Biochemist: The target is VapC, a ribonuclease from Actinomycetota. The site is a patch of helices and loops, largely in its C-terminal half.

Target sequence: MIRYLVDSSLWIPILRGDADVKQRLSMLANAPASFVTCGPVQAELAAGRNERNSRAIDAIVRGLPSLALPSADSFIHAGELFAQARAARTPVRGIMDCLTALIAGAHRDVILIHRDKDFDSLGALHDFGAESWR

Starting nanobody: DVQLVESGGGLVQPGGSLRLSCAASGDTVSNFLMGWYRQAPGKQRELVATIRRDGNKYYADSVKGRFTISRDNAKNTVYLQMNSLRPEDTAVYYCNAIKSPYYGGYGDYWGQGTLVTVSS

Predicted structure:
């Protein structure tokens, strides 16, 4: 059974009222699949919390199973992946996306869904399940 | 243990073509993110092309439209077709295979390299 790790690049538009992203995500919910989150996505959503979105963010951050980093060494590996992307001339904007990619690659039957070109860049350098909605 | 052996490098004139091969042993290439990197003298190693386990491909901007990565699972080999070669493509080309921990244990394997020289 597929576990869809939903990146903040999809959650944030949904929270801002993007009906197309919301509808597409709803169509996945009709499949034999489940939704998960992870620390980097939870942190990014929590950083955008305000009075209007607080309840919706809580449902995501606290309502979905959260996939963990495999070990403390994963922070070192995320830094290395960030540096590899820079060296490959396909730099990513931050280390949080590197952590998300490492988490996706470390768990059973996980596909990261996103519309962030940084994950396309990381997909050239690291082995994880990904589906771009760009 | 996984071993990667590159071949097909050589001397070619500008505008010419070469096909590099990366033969794998110890595991199948379809279980990896496979890639080609290159290192010119005095420069850092740079990504050229990758092919993901699902078949999606990435190319560096400097080679898009000229180079093609492909995979032959029956021969357990990854190819880099290099067309319209330029002097700045001169480098040692390395094959790389990456596997995440969940998909059968972490692996980051490199070949010994094959030299490509583009010169008149």
């Amino acid at each position: 059974m597929i576990r869809y790790l939903v990146d903040s690049s999809l959650w944030i538009p949904i929270l801002r009222g993007d009906a197309d992203v919301k509808q597409r995500l709803s169509m996945l919910a009709n499949a034999p699949a489940s939704f998960v989150t992870c620390g980097p996505v939870q942190a990014e959503l929590a950083a955008g919390r305000n009075e209007r979105n607080s309840r919706a963010i809580d449902a995501i951050v606290r309502g979905l199973p959260s996939l963990a980093l495999p070990s403390a060494d994963s922070f070192i590996h995320a830094g290395e992946l960030f540096a590899q992307a820079r060296a490959a001339r396909t730099p990513v904007r931050g280390i949080m996306d590197c952590l998300t990619a490492l988490i996706a690659g470390a768990h059973r039957d996980v596909i990261l869904i996103h519309r962030d070109k940084d994950f396309d860049s990381l997909g050239a350098l690291h082995d994880f399940g990904a589906e771009s909605w760009r | 243990d996984v071993q990667l052996v590159e071949s097909g490098g050589g001397l070619v004139q500008p505008g010419g073509s070469l096909r590099l091969s990366c033969a794998a042993s110890g595991d199948t290439v379809s279980n990896f993110l496979m890639g080609w990197y290159r290192q010119a003298p005095g420069k850092q190693r740079e990504l050229v092309a990758t092919i993901r386990r699902d078949g999606n491909k990435y190319y560096a901007d400097s080679v898009k439209g000229r180079f093609t990565i492909s995979r032959d699972n029956a021969k357990n080999t990854v190819y880099l077709q290099m067309n319209s070669l330029r002097p700045e493509d001169t480098a040692v080309y390395y094959c790389n295979a990456i596997k995440s921990p969940y998909y059968g244990g972490y692996g980051d394997y490199w070949g010994q390299g094959t030299l490509v020289t583009v010169s008149s």

How do they meet?

Structural biologist: Every structure and effect on binding here comes from computation, not experiment. The binder's L33, in CDR1, rests against target L125 and H126. In CDR2, T50 and Y58 contact target A124, R52 hydrogen-bonds to the target backbone at G123 and F128, and R53 forms a salt bridge with target D127. CDR3 contributes S100 and Y102.

Biochemist: What does the first round, Y102R/D108H, do?

Structural biologist: It ranks about the same, so the starting design stays. In CDR3, Y102 lies against target A106, H107 and R108, whereas arginine hydrogen-bonds to the target backbone at G105 and V110, perhaps an even trade. Binder position 108 makes no lasting contact either way.

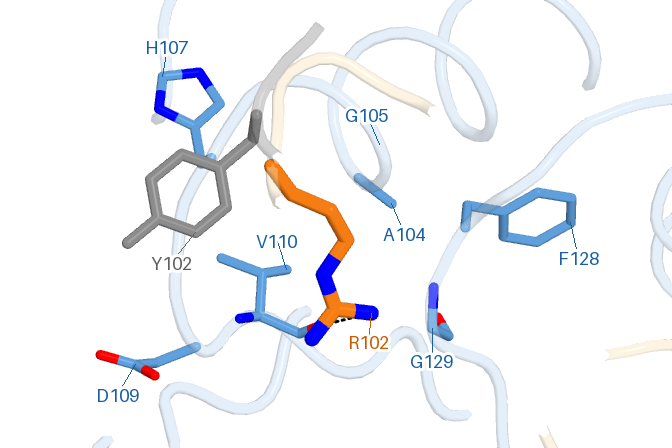
Y102R near target G105, H107 and V110, with the old side chain gray, the new one orange and target residues blue. In every panel, a dashed line is a polar contact in that particular model; the discussion ignores those that don't recur across predictions.

Biochemist: And L33F/S100Y/Y102K/Y103F?

Structural biologist: Predicted affinity falls sharply. Aromatic rings replace both L33 and the small S100, which hydrogen-bonds to target G105 and D127. Crowding is plausible, but the variant cannot be placed reliably on the target.

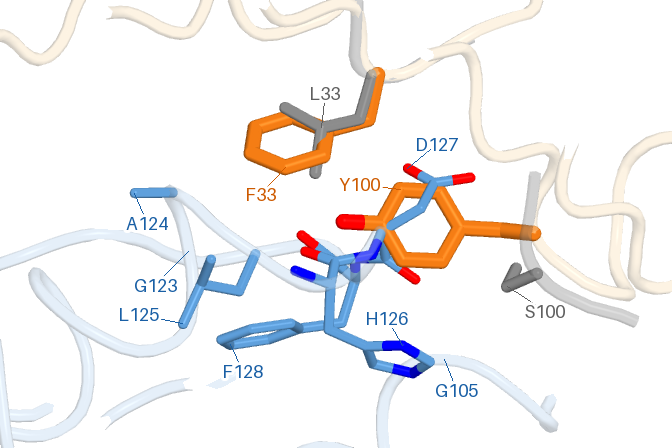
L33F/S100Y overlaid on the earlier pose, near target G105, L125, H126 and D127.

Biochemist: What about R52K/S100T/Y102R/Y103D?

Structural biologist: It scores far below the start, with no dependable binding geometry. Lysine keeps the charge of R52 but lacks the branched guanidinium group suited to bridging backbone carbonyls. That may matter, though four substitutions arrive together.

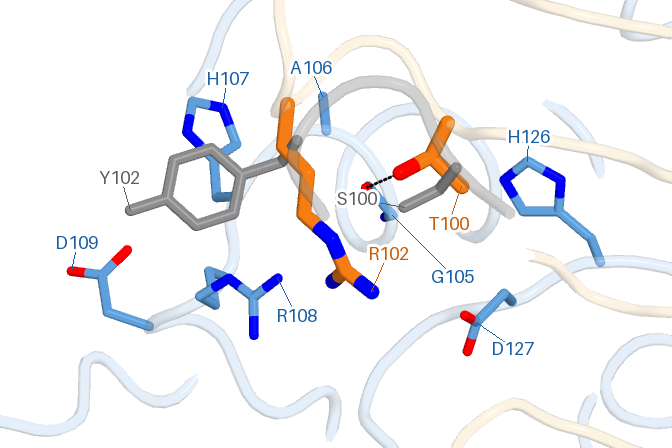
S100T/Y102R beside target G105, A106, R108 and D127.

Biochemist: How does R52I/Y103W fare?

Structural biologist: It ranks far worse, and its placement is uncertain. Isoleucine's side chain cannot make the hydrogen bonds of R52. That seems a likelier cause than enlarging Y103, which only grazes target G105 and D127.

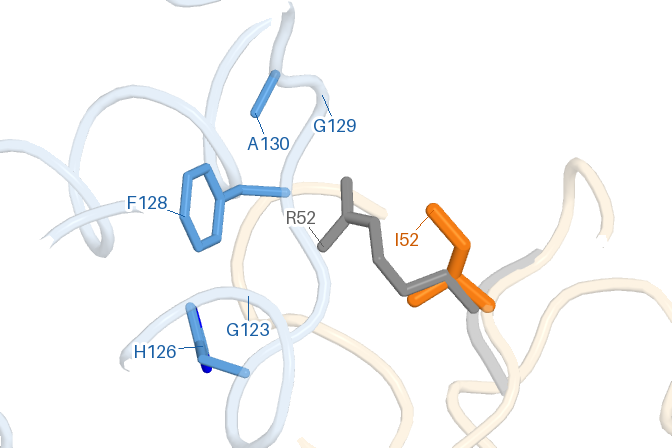
R52I overlaid on the earlier pose, near target G123, F128 and A130.

Biochemist: And S100T/P101Y/Y103D/Y106Q, all in CDR3?

Structural biologist: Predicted affinity rises, making this the best design so far. T100 still touches target G105 but loses serine's hydrogen bond there, while its backbone bonds to target R108 as well as D127. Y101 brushes target A106, Q106 brushes target H126, and D103 has no stable partner. No single substitution can take the credit.

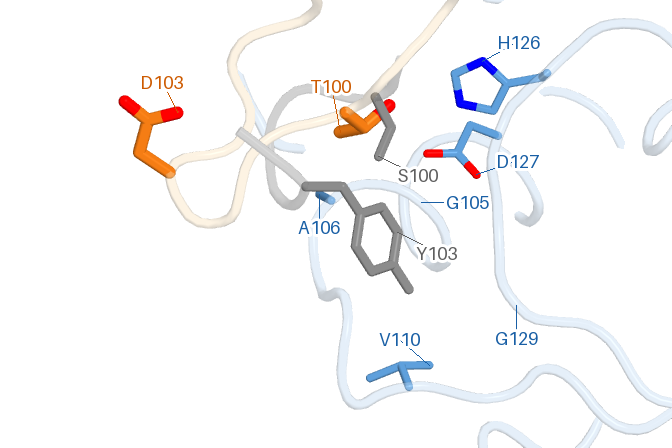
S100T/Y103D near target G105, A106, H126 and D127.

Biochemist: From there, what does N31D/R52F/T100I/Y101M do?

Structural biologist: It scores far below the best design so far and gives no trustworthy complex. N31 and Y101 have only glancing contacts to lose. Phenylalanine, however, removes the hydrogen-bond donors of R52, and isoleucine adds bulk beside target G105. Either could hurt.

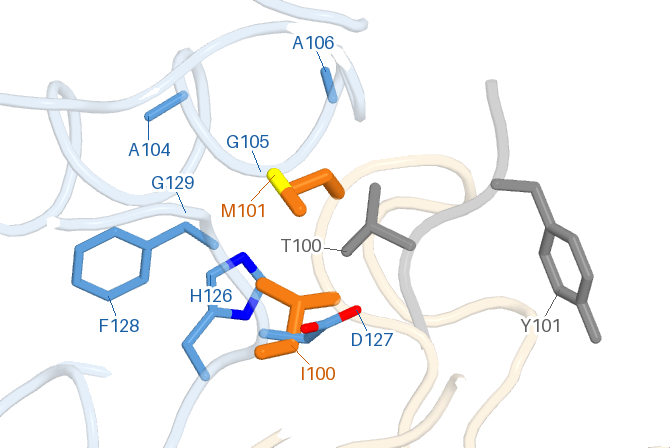
T100I/Y101M overlaid on the earlier pose, near target G105, A106 and D127.

Biochemist: What happens with I98Q/Y102R?

Structural biologist: It ranks better, and both substitutions carry forward. Early in CDR3, I98 only skims target L125 and D127, while glutamine hydrogen-bonds to the backbone of both. R102 exchanges tyrosine's contact with target R108 for packing and hydrogen bonds at target P70 and A106. Long polar side chains may suit this exposed backbone.

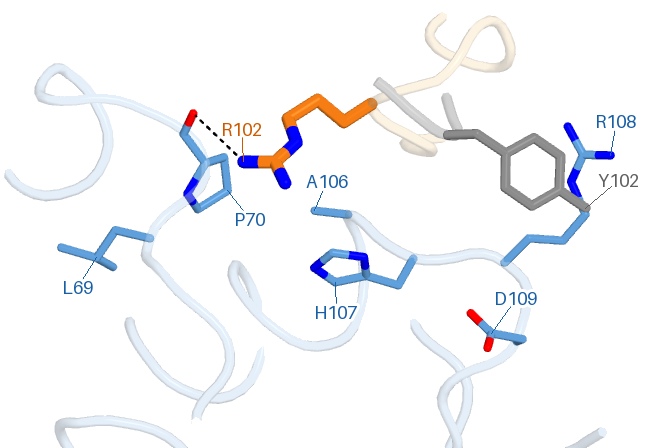
Y102R near target P70, A106 and R108.

Biochemist: And N56G/G107T?

Structural biologist: It scores above its parent and becomes the best design so far. Neither position, in CDR2 or CDR3, holds a target contact before or after, so direct contacts don't explain the gain. The binder does shift: R52 trades its hydrogen bond to target G123 for one to A130, and the R53 backbone gains a bond to target D127 as T100 loses its own.

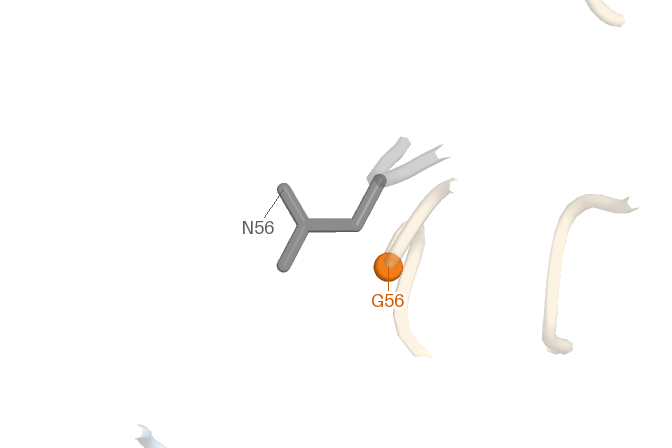
N56G, with no target residue close enough to be drawn.

Biochemist: How about R52K/D103P?

Structural biologist: Predicted affinity falls steeply. The binder moves, and lysine merely brushes target G123, without arginine's bonds to the target backbone at F128 and A130. Proline removes an acid near target D73, but also loses the backbone hydrogen bond from D103 to target S74. Both losses may contribute.

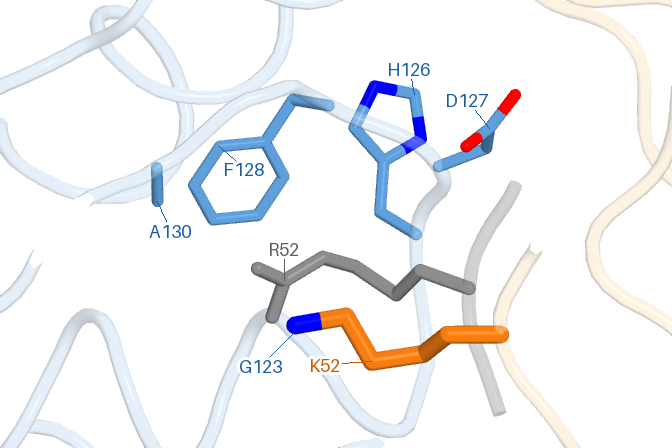
R52K beside target G123, F128 and A130.

Biochemist: What comes of T100S/Y101P/R102Y/Q106Y?

Structural biologist: Restoring these four starting residues ranks far worse. S100 regains its hydrogen bonds to target G105 and D127, but Y102 loses arginine's bond to target A106. Q106, which by now bonds to target L125 and H126, gives way to a tyrosine bonding to target Q84. The gains apparently fail to cover the losses.

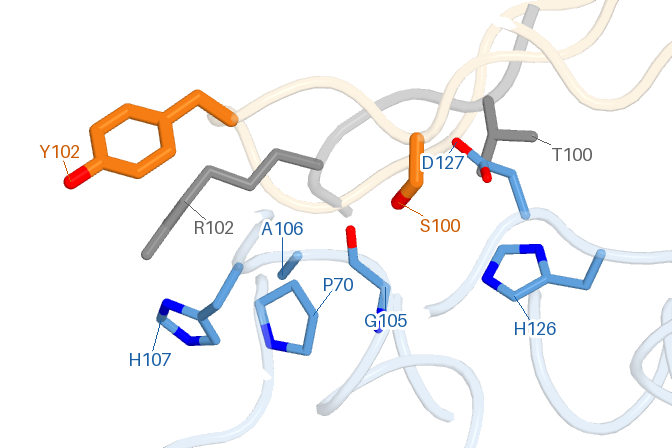
T100S/R102Y near target G105, A106 and D127.

Biochemist: And N31F/Q98Y?

Structural biologist: There is a large fall in predicted affinity, and the binding mode is unresolved. N31 in CDR1 lightly touches target R108, and Q98 bonds to the backbone of target L125. Aromatic rings may fit poorly at one or both positions.

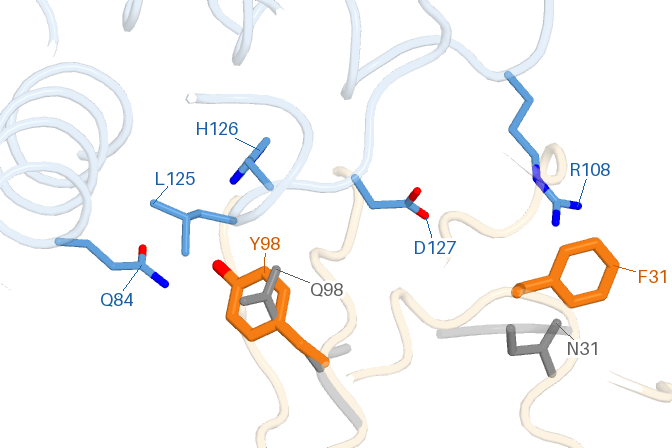
N31F/Q98Y overlaid on the earlier pose, near target R108, L125 and D127.

Biochemist: What does the round with L33S/R52A/Y58D/D103P give?

Structural biologist: A far worse ranking, with no reliable placement. Serine and alanine are probably too short to keep the contacts of L33 and R52, aspartate replaces the ring lying against target A124, and proline constrains CDR3. The individual costs cannot be separated.

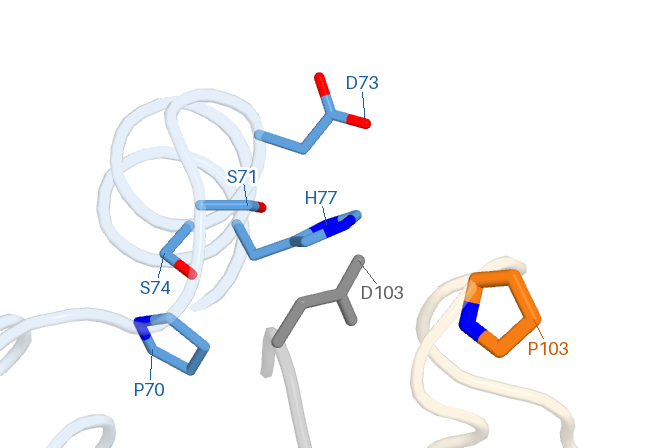
D103P overlaid on the earlier pose, near target D73, S74 and H77.

Biochemist: And R53N/R102I?

Structural biologist: It scores far below the best design so far. The new contacts are uncertain, but neutral asparagine cannot keep the salt bridge to target D127, and isoleucine's side chain cannot hydrogen-bond to target A106.

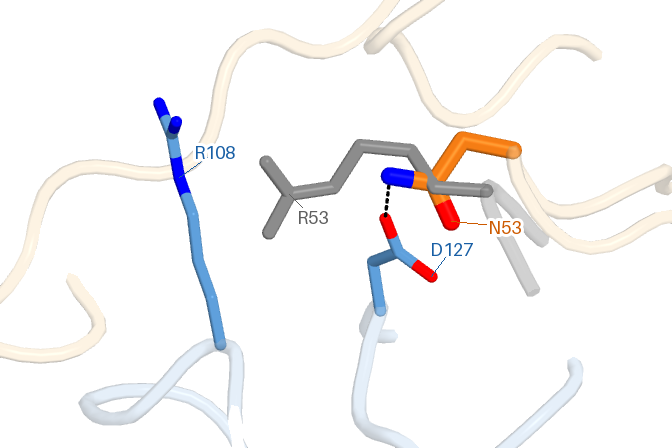
R53N beside target R108 and D127.

Biochemist: How does R53Q/Q106H compare?

Structural biologist: Predicted affinity again falls heavily, leaving no clear pose. Glutamine removes a positive charge near target R108 but forfeits the salt bridge too. Histidine may also fail to reproduce the bonds from Q106 to target L125 and H126.

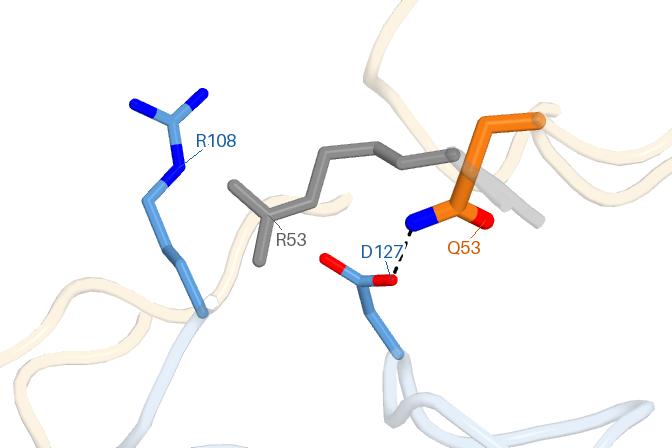
R53Q beside target R108 and D127.

Biochemist: What about L33F/R52L?

Structural biologist: It ranks far worse, and the complex is too uncertain to read. Phenylalanine may be too bulky where leucine fits against target L125, H126 and D127, while leucine at binder position 52 offers no side-chain hydrogen bonds.

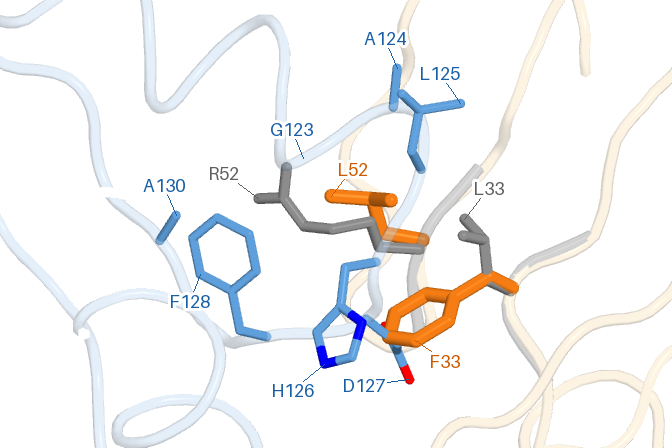
L33F/R52L overlaid on the earlier pose, near target G123, L125, H126 and F128.

Biochemist: And N31D/Q98N?

Structural biologist: Predicted affinity is essentially unchanged, so neither is kept. D31 gains a salt bridge with target R108, while the shorter N98 loses the bond to target L125. The effects may cancel, or both may be small.

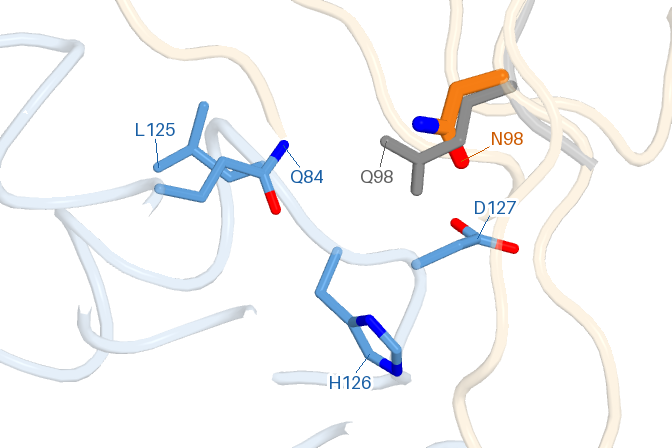
Q98N near target L125, H126 and D127.

Biochemist: What does L33I/R53K/G104A/G105S do?

Structural biologist: It scores far below the best design so far, without a credible pose. Isoleucine branches differently from leucine, and lysine may pair less well with target D127. Both CDR3 glycines skim target H77, so added side chains could crowd or stiffen the loop.

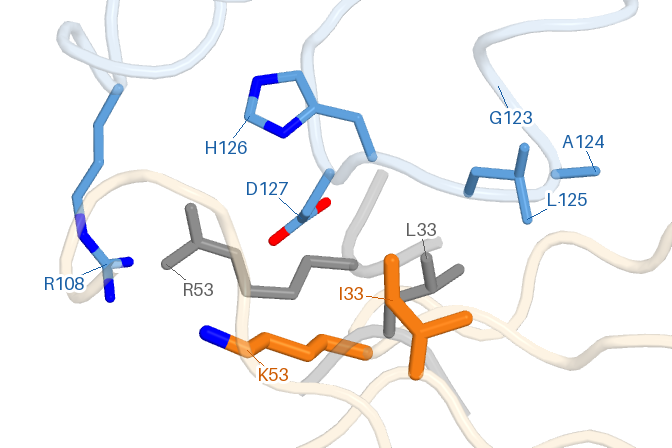
L33I/R53K near target R108, L125, H126 and D127.

Biochemist: Which design is best overall?

Structural biologist: The one combining S100T/P101Y/Y103D/Y106Q, I98Q/Y102R and N56G/G107T. It ranks far better than the start, with a confidently predicted interface.

Its sequence: DVQLVESGGGLVQPGGSLRLSCAASGDTVSNFLMGWYRQAPGKQRELVATIRRDGGKYYADSVKGRFTISRDNAKNTVYLQMNSLRPEDTAVYYCNAQKTYRDGGQTDYWGQGTLVTVSS

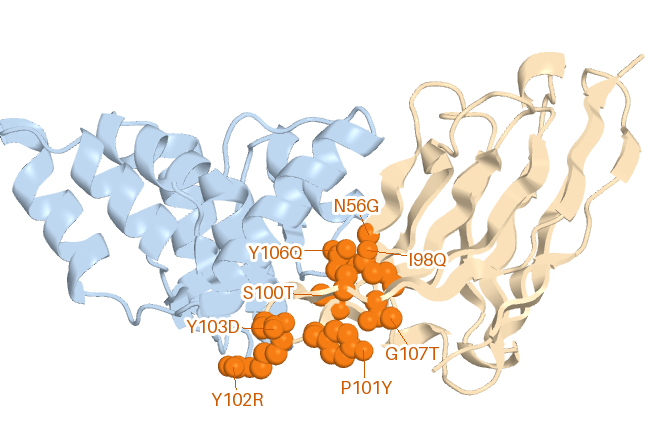
The whole final complex, with the target pale blue, the binder pale orange and side chains that differ from the start as orange spheres.

Biochemist: So what does this target want from a binder?

Structural biologist: The predictions favor hydrogen bonds to the target backbone from G123 to A130, supported by modest packing. That means arginine at binder position 52 to reach target F128 and A130, arginine at 53 to pair with target D127, and leucine at 33 against target L125 through D127. The binder's T50 and Y58 cover target A124, and D54 bonds to target A130.

In CDR3, they favor long polar side chains: glutamines at 98 and 106 reaching target L125, and arginine at 102 reaching target A106. Asparagine at 98 is tolerated alongside N31D.

They argue against replacing the binder's L33, R52 or R53, even conservatively. Every such variant ranks far worse, as do those with proline at 103 or tyrosine at 98. Each carries other substitutions too, so these preferences are inferred from combinations.